A nanobody against a DUF7683 domain-containing protein

The starting design is a nanobody (VHH) that sits against its target, a DUF7683 domain-containing protein, using all three of its CDR loops. The target sequence may be just one domain of that protein.

Target: MKHVMMGVPQGEDFASFEKEIPVSVADLKPIMGWVKDDDCVYDYRLTAEQISAIEQLCSLELPKNFELFLTCNA

Starting nanobody: QVQLQESGGGVVGPGGSLRLACAFSGRTSSIAVKAWFRQTPGEERDFVAAITRFSGSTSYGDFVEGRFTITRDNAKNTVNLQMNFLKPEDTADYYCAAMRIYSPTTYDIYWGQGTQVTVSS

Here is the predicted structure of the unmutated complex.
């Protein structure tokens, strides 16, 4: 299962940023509040707190001028 | 502000089919999931179907039993619900919804006005 960060520039309709992030479901559970197995298959619009936690977890910097979404590819 | 407009409701006999459509406009850039719900008088809204924005994953309420199909057209900013083998129990107001989801328990929902589906013999 692949976890992908999708970014839509503010004021636009289409994603122009896409990055697979090297995390497990277990790593993401406390950040995303996931409890059920099926929670990870939805798309989520990330809050600033969730973005910061993912940046710290993965030691990476995510773009600031985007609406960021966490999605999952099988 | 997200604006939602349903269409395609009507009256049909048992075993019949209907195709509902929902057009989305306004501030849609933060929407992660588009969905259909239904409601009968005096009851809470029941989940019917949802489709995710990027992966295109679909989910359905148990009562659907494979009879309904949700699809999307991102270029037209629409979603559709194909309803087959309709039963009298499917009679309800059907609402499209746009959802901004942060977690399984934290989300915002924007609702349309609803479209009536009536299945009568």

Residues are numbered sequentially along each chain, not by an antibody scheme. In CDR2, F54 lies against the target's M6, V8, D43, F69 and T71, with T52 and R53 making contacts alongside. A32 of CDR1 also touches target D43 and F69. In CDR3, R100, I101 and Y102 follow the target loop from Y44 to T47, and P104 rests on target G33, W34 and D39.

All structures and changes in binding described here come from computation, and none has been measured. Each round makes one swap in the parent sequence, meaning the best design so far, and is ranked against it.

1. What does Y102R do in CDR3? It ranks far lower. The parent's tyrosine lies against target R45 and T47, and its backbone hydrogen-bonds to Q50. With arginine, the nanobody cannot be placed reliably. Replacing an aromatic ring with a positive charge beside the target's own R45 is a plausible cause.

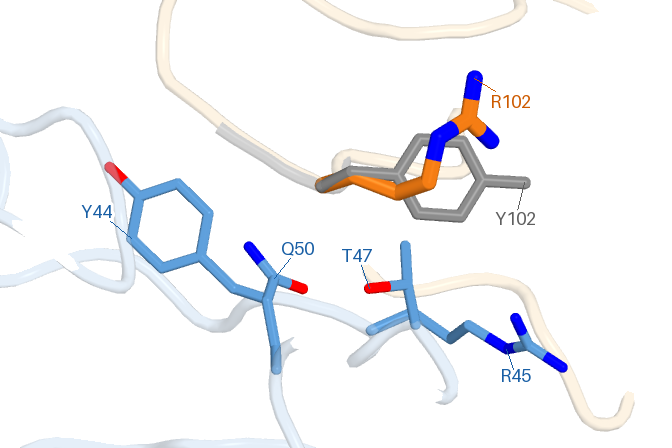
Y102R near target Y44, R45, T47 and Q50, with the old side chain in gray, the new one in orange and the target's residues in blue. Throughout, dashed lines are the polar contacts of just the one model drawn; a bond that most other predictions lack is treated as absent in the text.

2. How does P104A, also in CDR3, fare? The design drops far down the ranking. Proline nestles against target G33, W34 and D39, whereas the alanine variant has no dependable docked structure. Proline's ring both offers a compact nonpolar surface and restrains the backbone, so the swap may cost loop shape as well as contact.

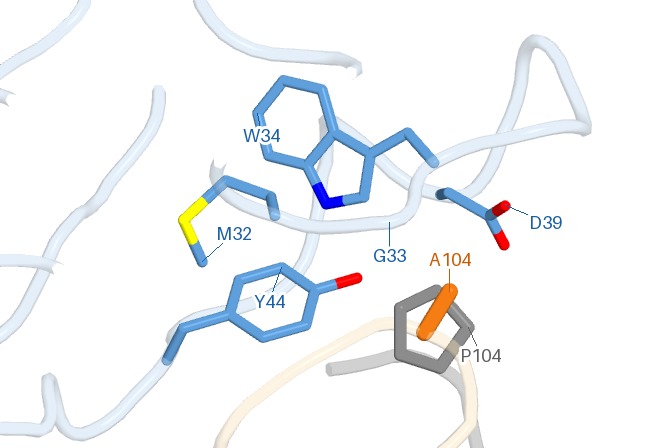
P104A with target M32, G33, W34, D39 and Y44.

3. What comes of S30R in CDR1? This swap ranks much lower. Serine only grazes target R45, E67 and F69, and with arginine the binding position becomes uncertain. Although arginine could in principle pair with E67, its length and a like charge near R45 may count for more.

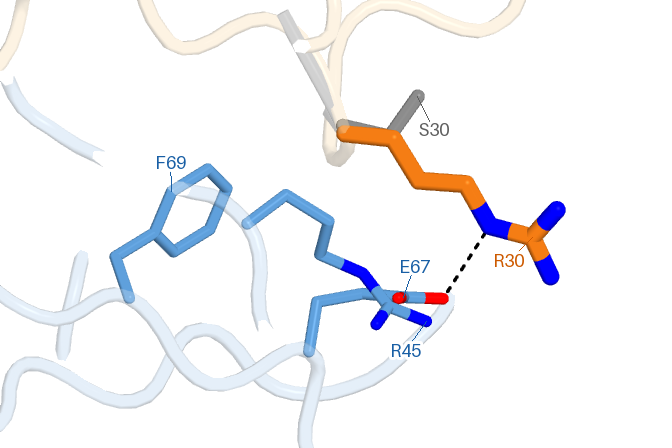
S30R beside target R45, E67 and F69.

4. Where does T52A in CDR2 land? It ranks lower than the parent sequence. Threonine touches both Y42 and D43 on the target, while alanine reaches only D43. The binder's F54 picks up a contact with target A15, but that apparently does not make up for the smaller side chain's lost packing against Y42.

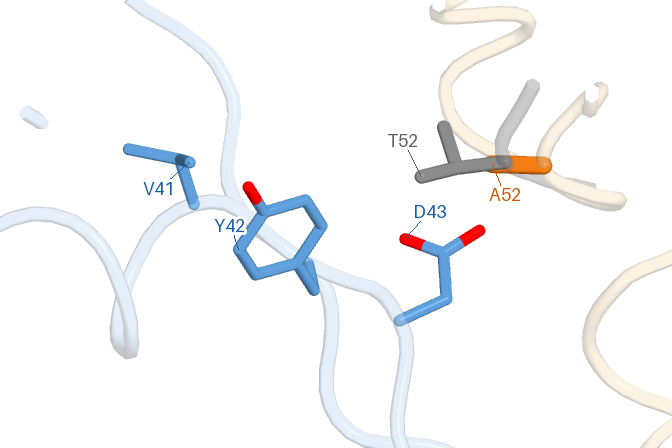
T52A next to target V41, Y42 and D43.

5. What happens with S103W in CDR3? The ranking falls steeply. The serine makes only glancing contact with target M32 and Y44, and the tryptophan variant yields no trustworthy arrangement of the two proteins. So large a ring probably has no room here. As at binder position 30, a light contact need not mean there is space to fill.

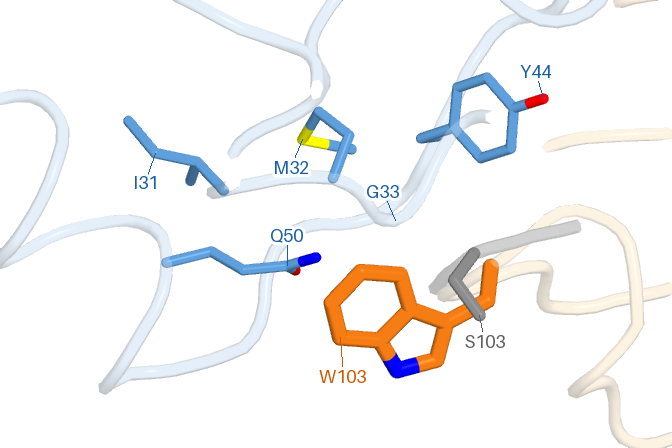
S103W among target I31, M32, G33, Y44 and Q50.

6. How does F54L in CDR2 compare? Leucine ranks far below the parent sequence. Phenylalanine covers a largely nonpolar patch formed by target M6, V8, F69 and T71, and also touches D43, to which its backbone hydrogen-bonds. The leucine variant's placement is unreliable. Leucine is hydrophobic too, so the result suggests that the patch needs the breadth and flatness of a ring.

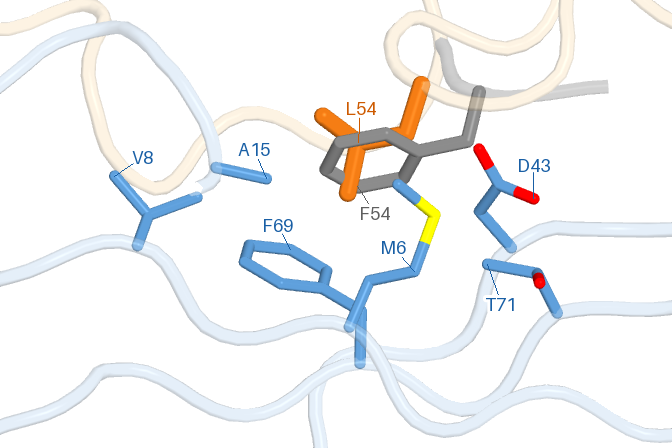
F54L with target M6, V8, A15, D43, F69 and T71.

7. And F54Y, at the same position? It also ranks far lower. Tyrosine keeps the ring that sits against target M6, V8 and F69 and adds only a hydroxyl, yet no convincing complex emerges. That group may crowd the patch or be buried without a hydrogen-bond partner. Together with the leucine result, this points to a close fit in both shape and polarity.

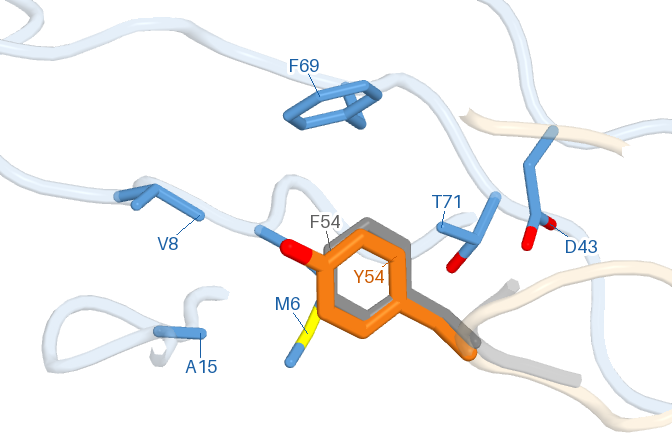
F54Y with target M6, V8, A15, D43, F69 and T71.

8. What is the effect of R53E in CDR2? The variant ranks lower. Arginine hydrogen-bonds to the backbone of target D13, and its own backbone bonds to D43. With glutamate, it is unclear how the nanobody sits. Glutamate cannot donate a hydrogen bond as arginine does, and its negative charge is likely unwelcome near these aspartates.

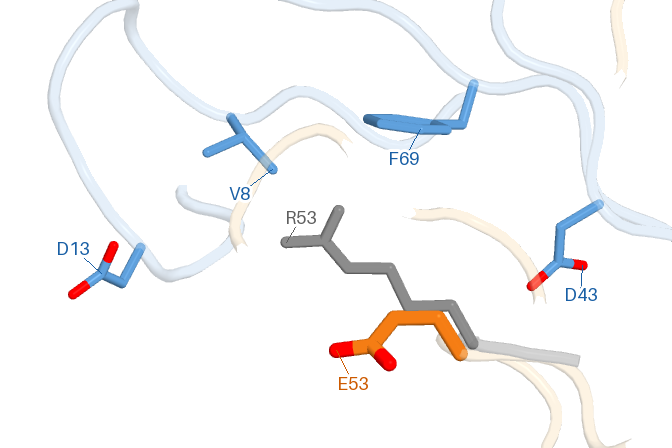
R53E near target V8, D13, D43 and F69.

9. What does I31L in CDR1 bring? It ranks higher and becomes the parent sequence. Isoleucine just brushes target F69, and leucine has no consistent contact with the target at all. Elsewhere, the binder's I101 gains a contact with target Y42. The benefit may be indirect, through how the loops settle against each other, but the contacts at position 31 do not explain it.

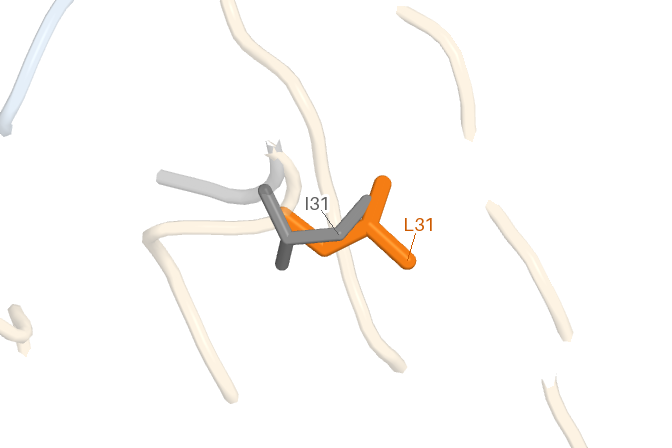
I31L, with no target residue close enough to be drawn.

10. How does I101G in CDR3 turn out? Glycine ranks far lower. Isoleucine lies against target Y42 and Y44 while forming a backbone-to-backbone hydrogen bond with R45. The glycine variant cannot be docked with any certainty. Removing the side chain takes away the nonpolar surface facing the tyrosines, and it probably loosens the backbone that pairs with R45.

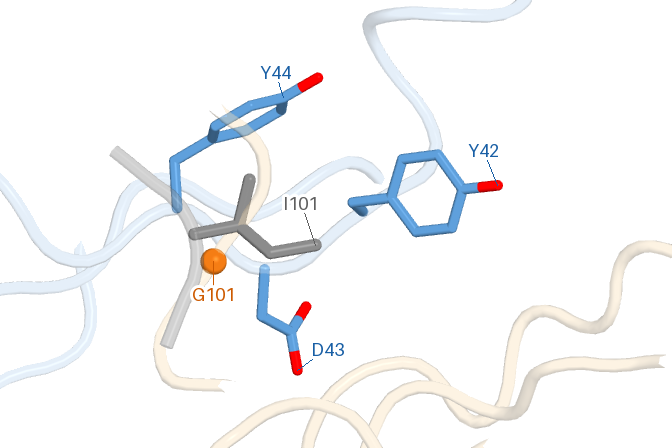
I101G beside target Y42, D43 and Y44, with the variant laid onto the earlier design's pose.

11. What about I101L? This one ranks higher, and it joins I31L in the parent sequence. Leucine keeps isoleucine's contacts with target Y42 and Y44 and the backbone bond to R45. Around it, the binder's S57 now touches target V41 and P104 touches Y44, while F54 loses contact with V8. Leucine branches one carbon farther from the backbone, which may let the same hydrophobic bulk sit more comfortably against the tyrosines.

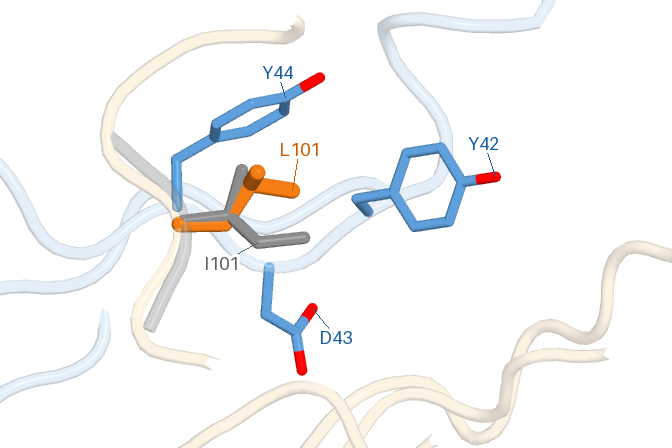
I101L beside target Y42, D43 and Y44.

12. What does S55Y change in CDR2? The design ranks higher, and the swap is carried forward. Serine lies at the fringe of target V41, D43, C72 and N73. Tyrosine settles onto V4, T71, C72 and N73 and hydrogen-bonds to E18. The binder's R27 gives up a contact with target G11 and a salt bridge with D13, and S57 leaves V41. The ring's new packing on the target's strands, with a polar partner in reach, seems to outweigh those losses.

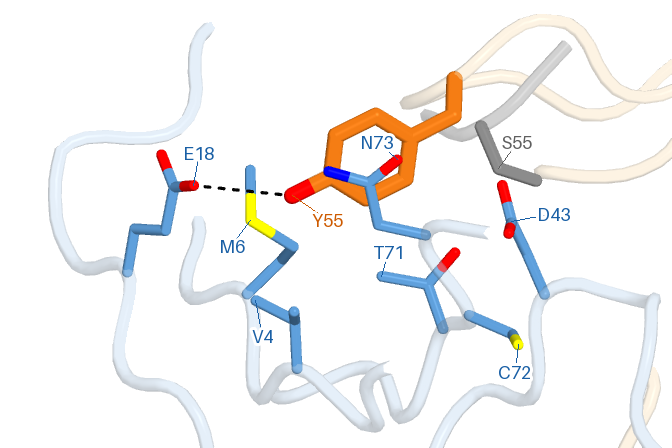
S55Y with target V4, M6, E18, D43, T71, C72 and N73.

13. How does P104H in CDR3 rank? It comes out far lower than the parent sequence. Where proline rests on target G33, W34 and D39, histidine makes no lasting contact with the target. Like alanine, it lacks proline's hold on the backbone, and its larger, polar ring seems a poor substitute at this spot.

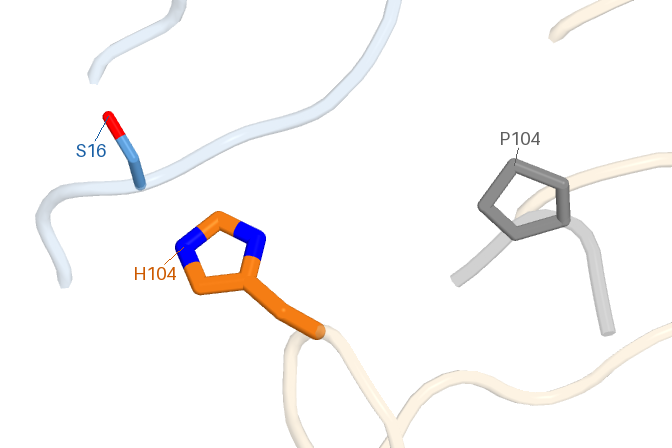
P104H and target S16, with the old binder laid onto the new pose.

14. What follows from L101R in CDR3? A much lower ranking follows. Arginine retains the contact with target Y44 and the backbone bond to R45, but loses leucine's contact with Y42. The binder's V33 also loses Y42, and F54 loses target T71. Taken with the glycine and isoleucine results, this suggests that the site favors a branched, nonpolar side chain that meets both tyrosines.

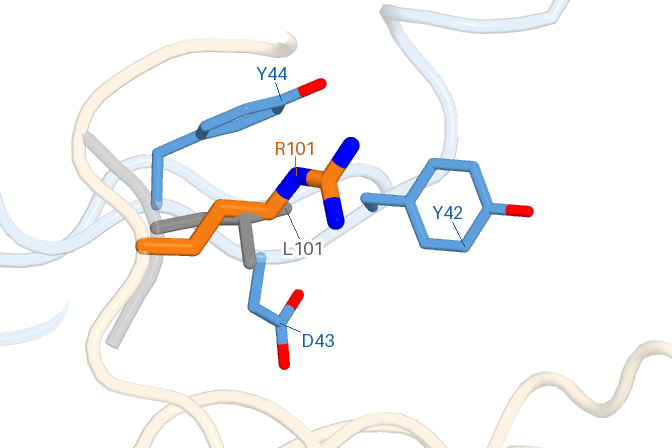
L101R beside target Y42, D43 and Y44.

15. Where does P104R leave the design? It ranks well below the parent sequence, by a large margin. Arginine forms a salt bridge with target E12, on a different loop, in place of proline's contacts with G33, W34 and D39. A new ion pair is therefore no guarantee of a better design. Small, polar and charged replacements have all fared badly here, consistent with a need for proline's particular shape and rigidity.

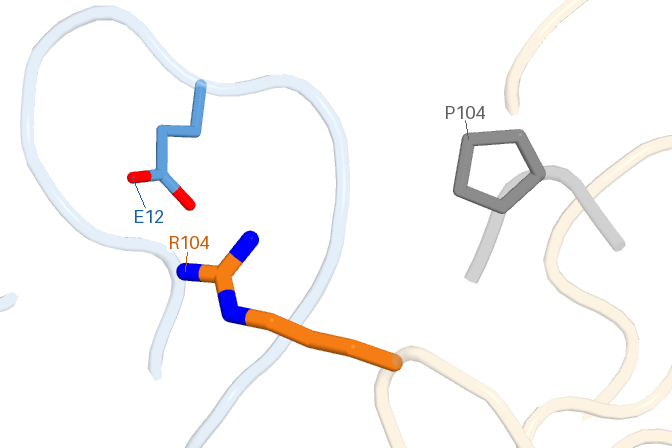
P104R and target E12, with the old binder laid onto the new pose.

16. What does F54S do in CDR2? Serine ranks far lower. It hydrogen-bonds to target D43 but has none of phenylalanine's packing on M6, V8, F69 and T71, and the nanobody shifts. The binder's R27 and S29 gain hydrogen bonds to the backbone of target E12 and D13, respectively, and S30 meets F69. Meanwhile A32 loses target F69, T52 loses D43, and R53 loses its bond to D13. The phenyl ring appears to fix the position of the whole interface.

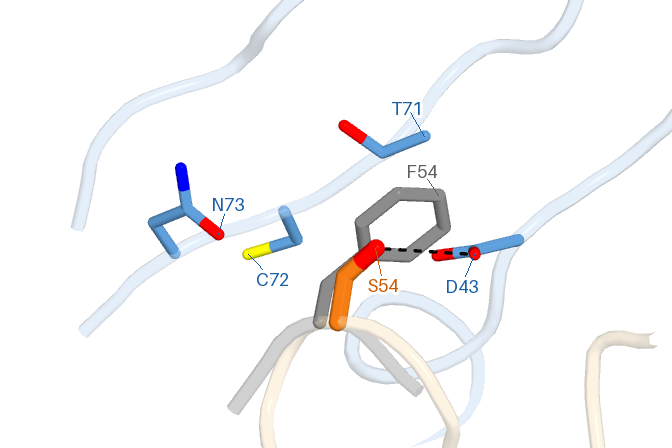
F54S with target D43, T71, C72 and N73, with the old binder laid onto the new pose.

The best design overall is the one from round 12, carrying I31L, I101L and S55Y. It ranks far higher than the start, and its predicted interface is a confident one.

Final nanobody: QVQLQESGGGVVGPGGSLRLACAFSGRTSSLAVKAWFRQTPGEERDFVAAITRFYGSTSYGDFVEGRFTITRDNAKNTVNLQMNFLKPEDTADYYCAAMRLYSPTTYDIYWGQGTQVTVSS

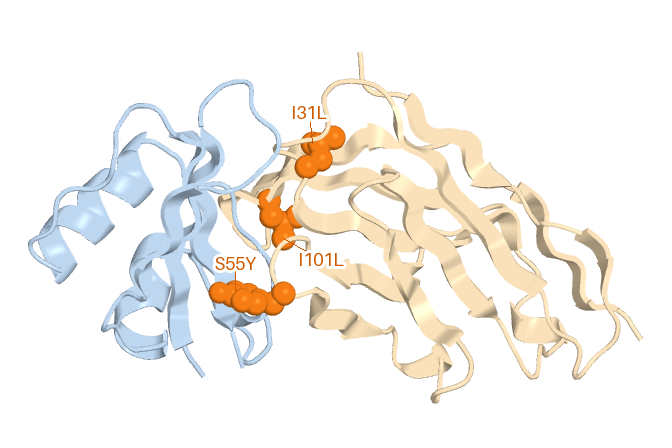
The whole final complex, with the target in pale blue, the binder in pale orange and the side chains that differ from the start as orange spheres.

For this target, the predictions favor a binder that grips the Y42 to R45 loop while covering the neighboring strands. In CDR2, that means phenylalanine at 54 on the patch around target M6, V8 and F69, and tyrosine at 55 reaching toward V4 and E18. Threonine at 52 supplies packing on target Y42, and arginine at 53 a hydrogen bond to the D13 backbone. In CDR3, they favor leucine at 101 against target Y42 and Y44 with its backbone paired to R45, tyrosine at 102 by T47, and proline at 104 against G33, W34 and D39. Leucine at binder position 31 is preferred, apparently indirectly.

The predictions argue against replacing the binder's F54 or P104, even conservatively in the case of F54, and against trimming side chains at 52 or 101. They also disfavor negative charge at 53, arginine at 30, 101 or 102, and tryptophan at 103. Of the lightly touching serines tried, only position 55 rewards a larger side chain, probably because it offers both a surface to lie on and a hydrogen-bond partner.